Side-chain changes in a minibinder against a Chlorophyta proteasome beta subunit

The starting design was an 87-residue minibinder that laid its four-stranded sheet across a helix of the target, a proteasome beta subunit from Chlorophyta.

Target: MIPSRTSHSSSIGPGVVPRGADPAYDEEVKREYDLRKNIPHLGKGSKGRPFSIDPNVGVMTRTQTPYVTGTSVLAVKYKDGVLMACDTLACYGSTKRYKSIQRMKLVGKYTVVGFTGELSDFDYISTLLDELEMTDFCQDDECPRTPKEIYNYLVRVMYNRRNKFDPLWNSLVISGWDYVEKKPFLGCVGMIGQHYVDDHVATGFGNHLARPLFRESWKEEMTEQEAEKLLKSALLSCVMRDKQMMNKFQLSKITADGPGEISEPFAIDTRWGYENYVNPTKYAPGAW

Starting design: GHRVKFRFDDDDISDDDIIELIIEVLRRLIPDLSEEFVERLRKRLRREMHDGRLKVKVRYKNYVIRIAYKLYDDGRGMLEISIKREN

Co-folded model of the target and the binder:
């Protein structure tokens, strides 16, 4: 475990060198063994250690301007767990480029990670999370990583990339159930490594459009129904004001009963959204 | 116990290539691996392989073997094999 999980591959940050304009990265990729050629050499490799390929070898892009991005992610704790929601849209500038992407990822049984920002950078983060989950499966010591451990890992990833002046262009929301401490977890980490934990979080424009509603209406011991209503009210407020959001959403739920669930896409009825608005106009969702 | 990880970036790798790699790793790390078990394992791995993904736990004598594999559409992939003894 320790040699395969050493912090030099994950905690020092992403070992992947930006490609394209980096000749050293291209040479590193060329040293990667063809899998079929490596089969005969496994029995004849170095003594004292099973053969392994550097887990940080791979194709990476350096994001200096975001290309295709997702907007706000919202989440709230409630008495039995955590709800998270976002739309299914990724935009290229003012163009609604991809309208049916899943922007939340289940990690193991008890964690969901959602993203704002660059889609390709979250694809990279997703491969890191997949590796952690595969390692937990293979370890099988009944101690899979908790949401807080995933959060702390992602804080280190984001911080290390920022320190190399090659940040991942994301804000991440980490929600889940801590099966050790028997309580919900909710945290947020941003592009430069800024991070916090709270009972409710929002990213992007959601900080202005949703957090005030959460501060006003969130309470301890909310039922799932109350938390869902609050979250949908915030989504409605966001979709009516954010031109980079569409009225097509997914909601995730995590409780002690796991595994976590991500809903099928749904729309919110905007025709009588008066109770969630100061102004009761009939602003049809232009972002449909 | 033993743990072996592979990362690769090659879209020419077939499901059968991965299955044979898994078997070769096990032959290397488990003394006297029987051909009867190898044939049963090969059949099970083919059955469990789905959409470039594999997640299997098997037992052989006093060994517990865990295998996890994922292949992405762009040809990147990851494979991890764990072999532990139960005493």
């Amino acid at each position: 475990m320790i040699p395969s999980r050493t912090s030099h591959s994950s905690s020092i940050g992403p070992g992947v060198v930006p490609r394209g304009a980096d000749p050293a990265y291209d040479e590193e990729v060329k040293r990667e063994y063809d899998l079929r050629k490596n089969i005969p050499h496994l029995g004849k490799g170095s003594k004292g250690r099973p053969f392994s390929i550097d887990p940080n070898v791979g194709v990476m892009t350096r994001t200096q301007t975001p290309y295709v991005t997702g907007t706000s992610v919202l989440a709230v704790k409630y008495k039995d767990g955590v709800l998270m929601a976002c739309d299914t849209l990724a935009c290229y500038g003012s163009t609604k480029r991809y309208k049916s992407i899943q922007r939340m990822k289940l990690v193991g049984k008890y964690t969901v990670v959602g993203f704002t920002g660059e889609l390709s950078d979250f694809d990279y983060i997703s491969t890191l999370l997949d590796e952690l989950e595969m390692t937990d499966f293979c370890q099988d010591d009944e101690c899979p990583r908790t949401p807080k451990e995933i959060y702390n890992y992602l804080v280190r990833v984001m911080y290390n990339r920022r320190n190399k002046f090659d940040p991942l262009w994301n804000s991440l929301v980490i929600s889940g159930w801590d099966y050790v401490e028997k309580k919900p977890f909710l945290g947020c980490v941003g592009m430069i490594g800024q991070h916090y934990v709270d009972d409710h979080v929002a990213t992007g424009f959601g900080n202005h459009l949703a957090r005030p509603l959460f501060r006003e209406s969130w309470k301890e011991e909310m039922t799932e129904q109350e938390a869902e209503k609050l979250l949908k009210s915030a989504l409605l407020s966001c979709v009516m004001r954010d031109k980079q959001m569409m009225n097509k959403f997914q909601l995730s739920k995590i409780t002690a009963d796991g595994p976590g669930e991500i809903s099928e896409p749904f729309a919110i009825d905007t025709r009588w959204g008066y109770e969630n608005y100061v102004n009761p106009t009939k602003y049809a969702p232009g972002a449909w | 116990g033993h743990r072996v990880k592979f990362r690769f970036d090659d879209d020419d790798i077939s499901d059968d290539d991965i299955i044979e790699l898994i078997i070769e790793v096990l032959r290397r790390l488990i003394p006297d691996l029987s051909e009867e078990f190898v044939e049963r394992l090969r059949k099970r791995l083919r059955r469990e392989m789905h959409d470039g993904r594999l997640k299997v736990k098997v037992r052989y004598k006093n060994y517990v073997i865990r295998i996890a594999y994922k292949l992405y559409d762009d040809g990147r992939g990851m494979l991890e094999i764990s072999i532990k003894r139960e005493n």

Along that helix, which included target residues T127 to Q139, binder K5 and R7 formed salt bridges with E131, and binder K70 with D130. The binder's A68 and M78 covered target M134, its K55 and R66 lay against target F137, and its E80, S82 and K84 hydrogen-bonded near the helix's end. From the binder's first helix, L21 and E24 reached a target loop around I39.

All structures and binding effects here were computed, and none is an experimental finding. Each step changed the parent, meaning the best design up to that point.

Step 1. With V4I and D9P, recognition of the target was predicted to deteriorate sharply. Neither original residue had a lasting target contact, and the variant could not be placed reliably. Proline lacks a backbone NH and may have disturbed the first strand, though it was not tested alone.

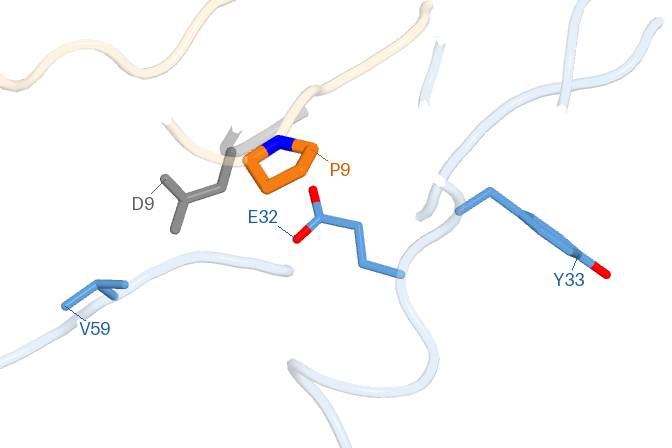
D9P laid onto the parent's pose near target E32, Y33 and V59, with the old side chain gray, the new one orange and target residues blue. In every panel, a dashed line is a polar contact in that particular model; the text goes by what most predictions agree on, which may be fewer bonds.

Step 2. D9Q with E24Q had essentially no effect on predicted binding, and the parent stayed. The pose shifted, binder position 9 remained free of the target, and Q24 only grazed target I39, where E24 had packed. Neither negative charge seemed essential.

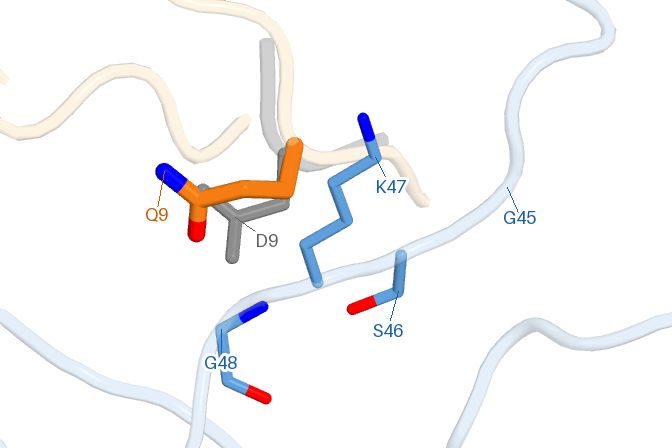
D9Q with target G45, S46, K47 and G48.

Step 3. For the K5L and K84N variant, binding was expected to fall far below the parent's. No dependable pose emerged. Leucine could not reproduce the salt bridge from binder K5 to target E131, and asparagine shortened the side chain that had reached the backbone of target Q139. Either loss could have mattered.

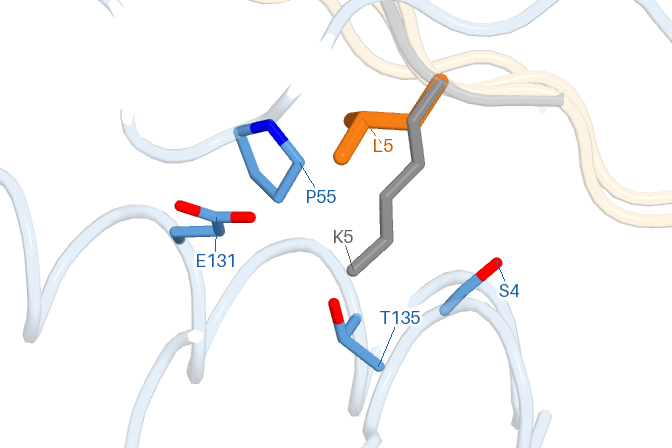
K5L laid onto the parent's pose near target P55, E131 and T135.

Step 4. Once R3I and D12E were introduced, the modelled interaction weakened. Binder position 3 traded faint contacts, including target T135 and Q139, for a brush with target E28. The new E12 rested on target K47, but the pose moved and binder L21 left target I39. That hydrophobic contact may have been worth more than the one gained.

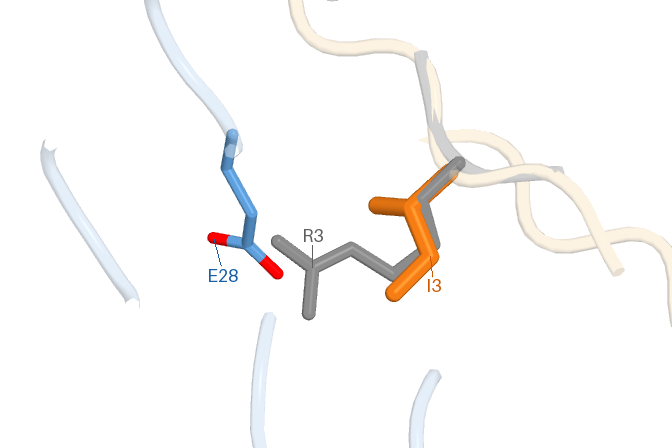
R3I with target E28.

Step 5. K5Y and R66W, compared with the parent, produced far looser predicted binding and no trustworthy pose. Both put bulky, neutral rings in place of positive side chains, giving up salt bridges to target E131 and D140. Lost charge pairing was a plausible cause, as was crowding.

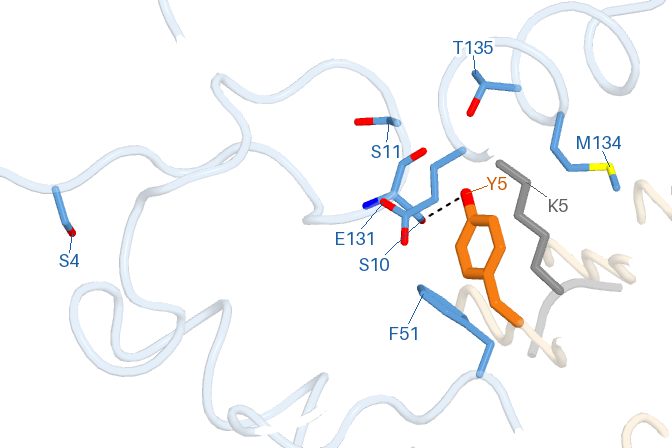
K5Y with target F51, E131, M134 and T135.

Step 6. What R3L and L21H did, basically, was leave predicted binding as it was, so the parent was retained. Binder L3, like the arginine before it, met the target only lightly. H21 gave up the leucine's contacts with target I39 and L42. In the shifted pose, binder E24 also left I39, while binder E80 settled against target M134, perhaps compensating.

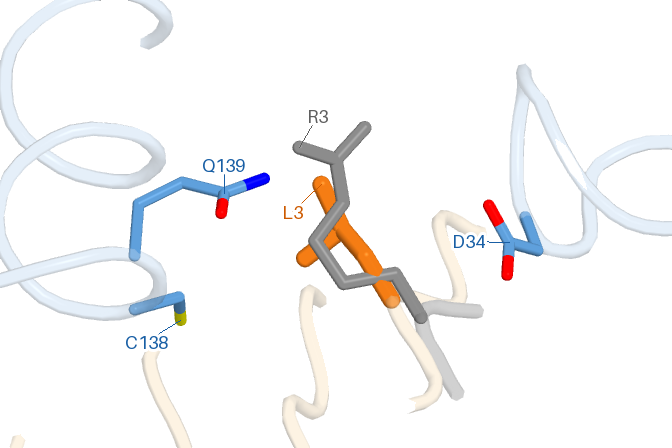
R3L with target D34, C138 and Q139.

Step 7. With R7I and Y69F, recognition was predicted to deteriorate. Binder position 7 lost its salt bridge to target E131 and merely skimmed target F51 and S52, while position 69 stayed marginal to target M134. The pose shifted, and new contacts with target L35, N38 and I39 accompanied the loss of binder E24's packing. An aliphatic side chain at position 7 probably left the E131 carboxylate less well satisfied.

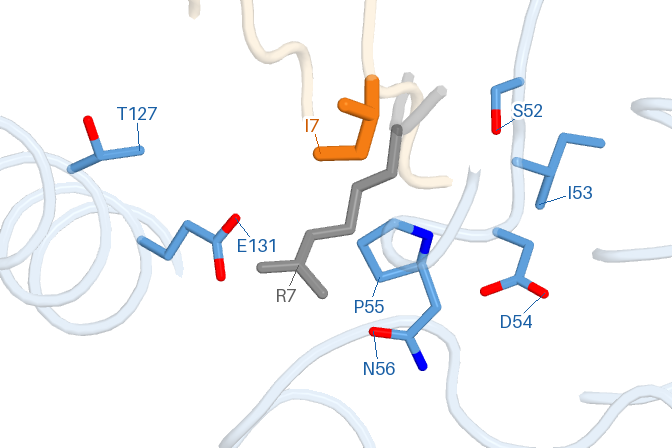
R7I with target S52, I53, P55 and E131.

Step 8. K55S with R66I weakened predicted binding. The long binder side chains had both covered target F137, and R66 had also met target C138 and paired with D140. Neither shorter replacement held a contact, and the binder adopted a different pose, suggesting that this pair helped fix its position.

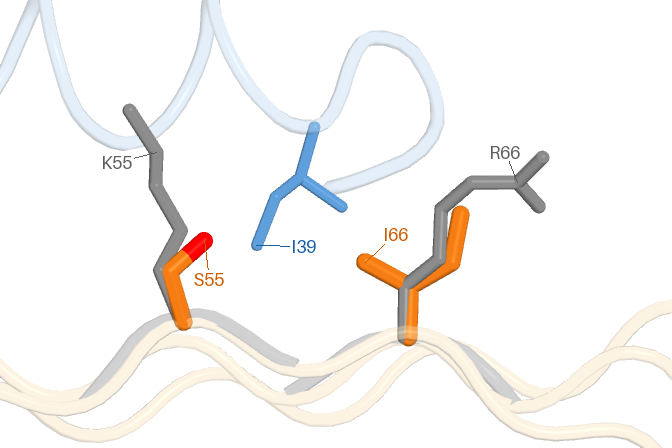
R66I and K55S with target I39.

Step 9. For the V4Y and Y69H variant, binding was expected to stay about level, and the parent stood. Binder Y4 reached target L35, which valine had not, and a shift brought binder F8 onto target F51. Position 69 still only grazed target M134. The contacts did not explain why the added packing brought no gain.

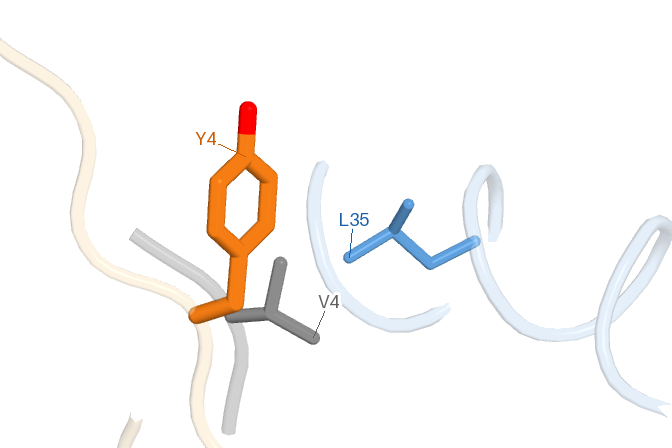
V4Y with target L35.

Step 10. Once V4L and K84R were introduced, the modelled interaction persisted much as before, and neither change was kept. Binder L4 came just within reach of target I39, and R84 lost the lysine's backbone hydrogen bond to target Q139. As the pose shifted, binder R3 bonded to Q139 instead, E24 left target I39, and binder K70 moved away from the like charge of target K105. Gains and losses may have cancelled.

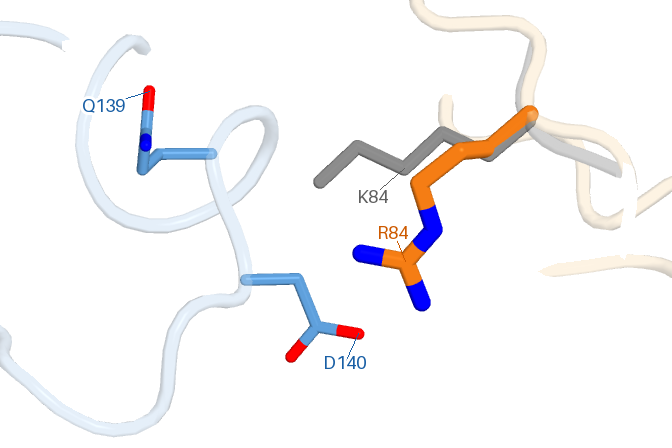
K84R with target Q139 and D140.

Step 11. R7Y and E80I, compared with the parent, produced tighter predicted binding, and this variant became the parent. Binder Y7 replaced the salt bridge to target E131 with a hydrogen bond and also lay against target M1, S52 and I53. Unlike the isoleucine of step 7, tyrosine offered both a broad ring and a polar tip. Binder I80 gave up a hydrogen bond to target T135 but covered M134 as well as C138, a patch likely better suited to a hydrocarbon than a carboxylate. In the adjusted pose, binder R28 bonded to the backbone of target N38, and binder K70 met target M134 and drew away from K105. The two changes' contributions could not be separated.

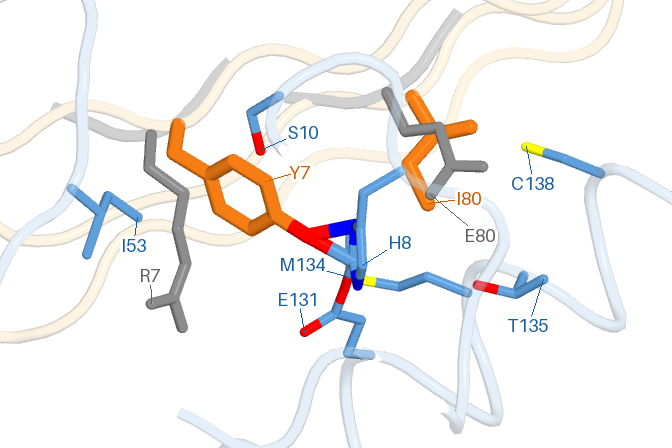
R7Y and E80I with target I53, E131, M134, T135 and C138.

Step 12. What R3L and L21H did on this parent was boost predicted binding, and both were carried forward. Binder L3 rested against target Q139, where arginine had hydrogen-bonded. H21 kept the leucine's contact with target L42 and added F51. Binder K5 gained a hydrogen bond to target T135, and Y7 extended onto target D54 and P55. The same pair had been neutral in step 6, so its value apparently depended on the setting created by Y7 and I80.

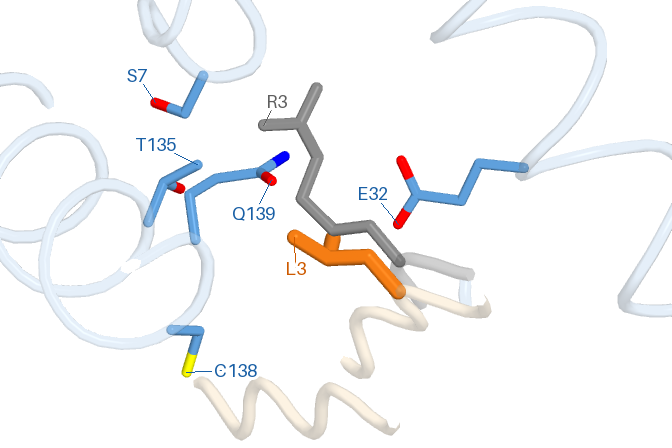
R3L with target E32, T135, C138 and Q139.

Step 13. With H21I and Y69F, recognition was predicted to continue about unaltered, and the parent remained. Binder I21 held target L42 but not F51, and position 69 stayed peripheral. Contacts with target K47, D54 and Q139 faded, while binder R76 found target V59. Histidine at position 21 therefore seemed replaceable.

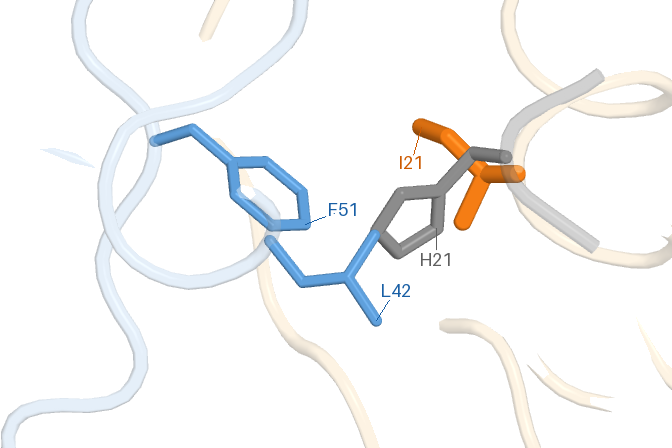
H21I with target L42 and F51.

Step 14. H21M with K55H greatly weakened predicted binding, leaving no reliable pose. Binder H21 had sat against target L42 and F51, while binder K55 had paired with target E133 and covered F137. Since position 21 had tolerated isoleucine, suspicion fell more on the shorter, largely uncharged histidine at 55, although methionine could not be cleared.

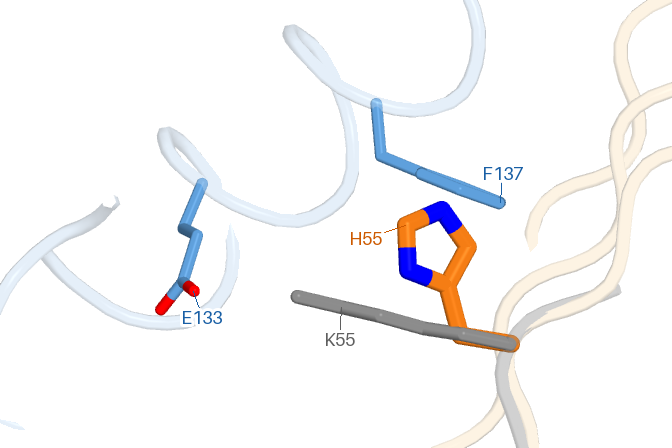
K55H laid onto the parent's pose near target E133 and F137.

Step 15. For the D12S and K84N variant, binding was expected to stay roughly level, so the parent was kept. Binder S12 still hydrogen-bonded to target S46 but no longer leaned on K47, and binder D10 gained a bond to the backbone of target G45. N84 lost target Q139 and only brushed C138. Its tolerance here pointed toward K5L as the larger problem in step 3, albeit on another parent.

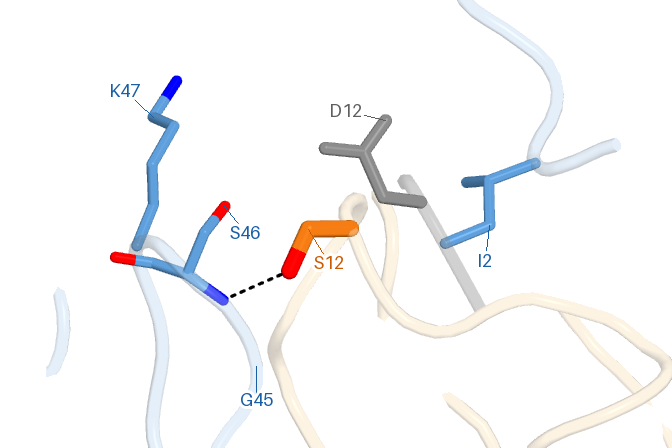
D12S with target G45, S46 and K47.

Step 16. Once K5M and K70L were introduced, the modelled interaction weakened greatly. Binder M5 lost the lysine's contacts with target E32, E131 and T135. L70 kept target M134 but lost the salt bridge to D130. The pose shifted, and binder Y7 lost its hold on target S52, I53 and D54. Binder R53 and Y72 picked up target D130 and E131, respectively, but apparently could not stand in for the lysines.

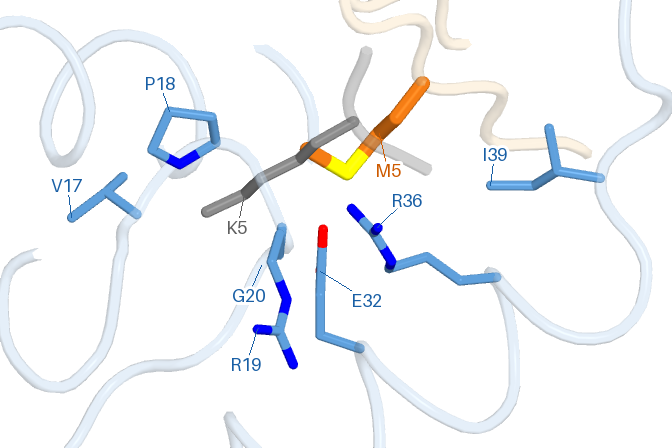
K5M with target E32, R36 and I39.

The best design was that of step 12, carrying R3L, R7Y, L21H and E80I. It was predicted to bind far better than the start, with a confidently modelled interface.

Final design: GHLVKFYFDDDDISDDDIIEHIIEVLRRLIPDLSEEFVERLRKRLRREMHDGRLKVKVRYKNYVIRIAYKLYDDGRGMLIISIKREN

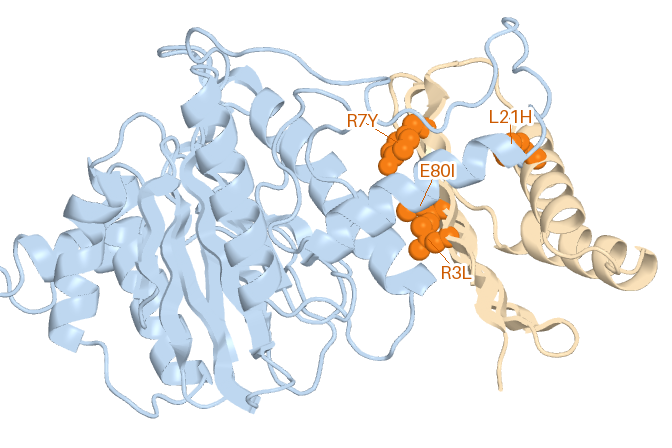
The final complex, with the target pale blue, the binder pale orange and side chains that differ from the start as orange spheres.

For this target, the predictions favored a sheet with a nonpolar center and long, positive side chains around it. Binder A68, M78 and I80 covered target M134, with I80 extending to C138. Around them, binder K5 paired with target E131, K70 with D130, K55 with E133 and R66 with D140, while K55 and R66 also covered F137. Every variant that replaced one of these four charges fared worse, though always alongside another change.

The models also favored engaging the target loop from S46 to P55. Tyrosine at binder position 7 bridged that loop and target E131, pairing backbone to backbone with S52, while binder F8, I13, I18 and H21 gathered around target F51. Leucine at binder position 3 and histidine at 21 helped as a pair only once Y7 and I80 were present. Binder positions 4, 12, 24, 69 and 84 appeared more permissive. The predictions argued against neutral replacements for the four charged anchors, against isoleucine at position 7 and, more tentatively, against proline in the first strand.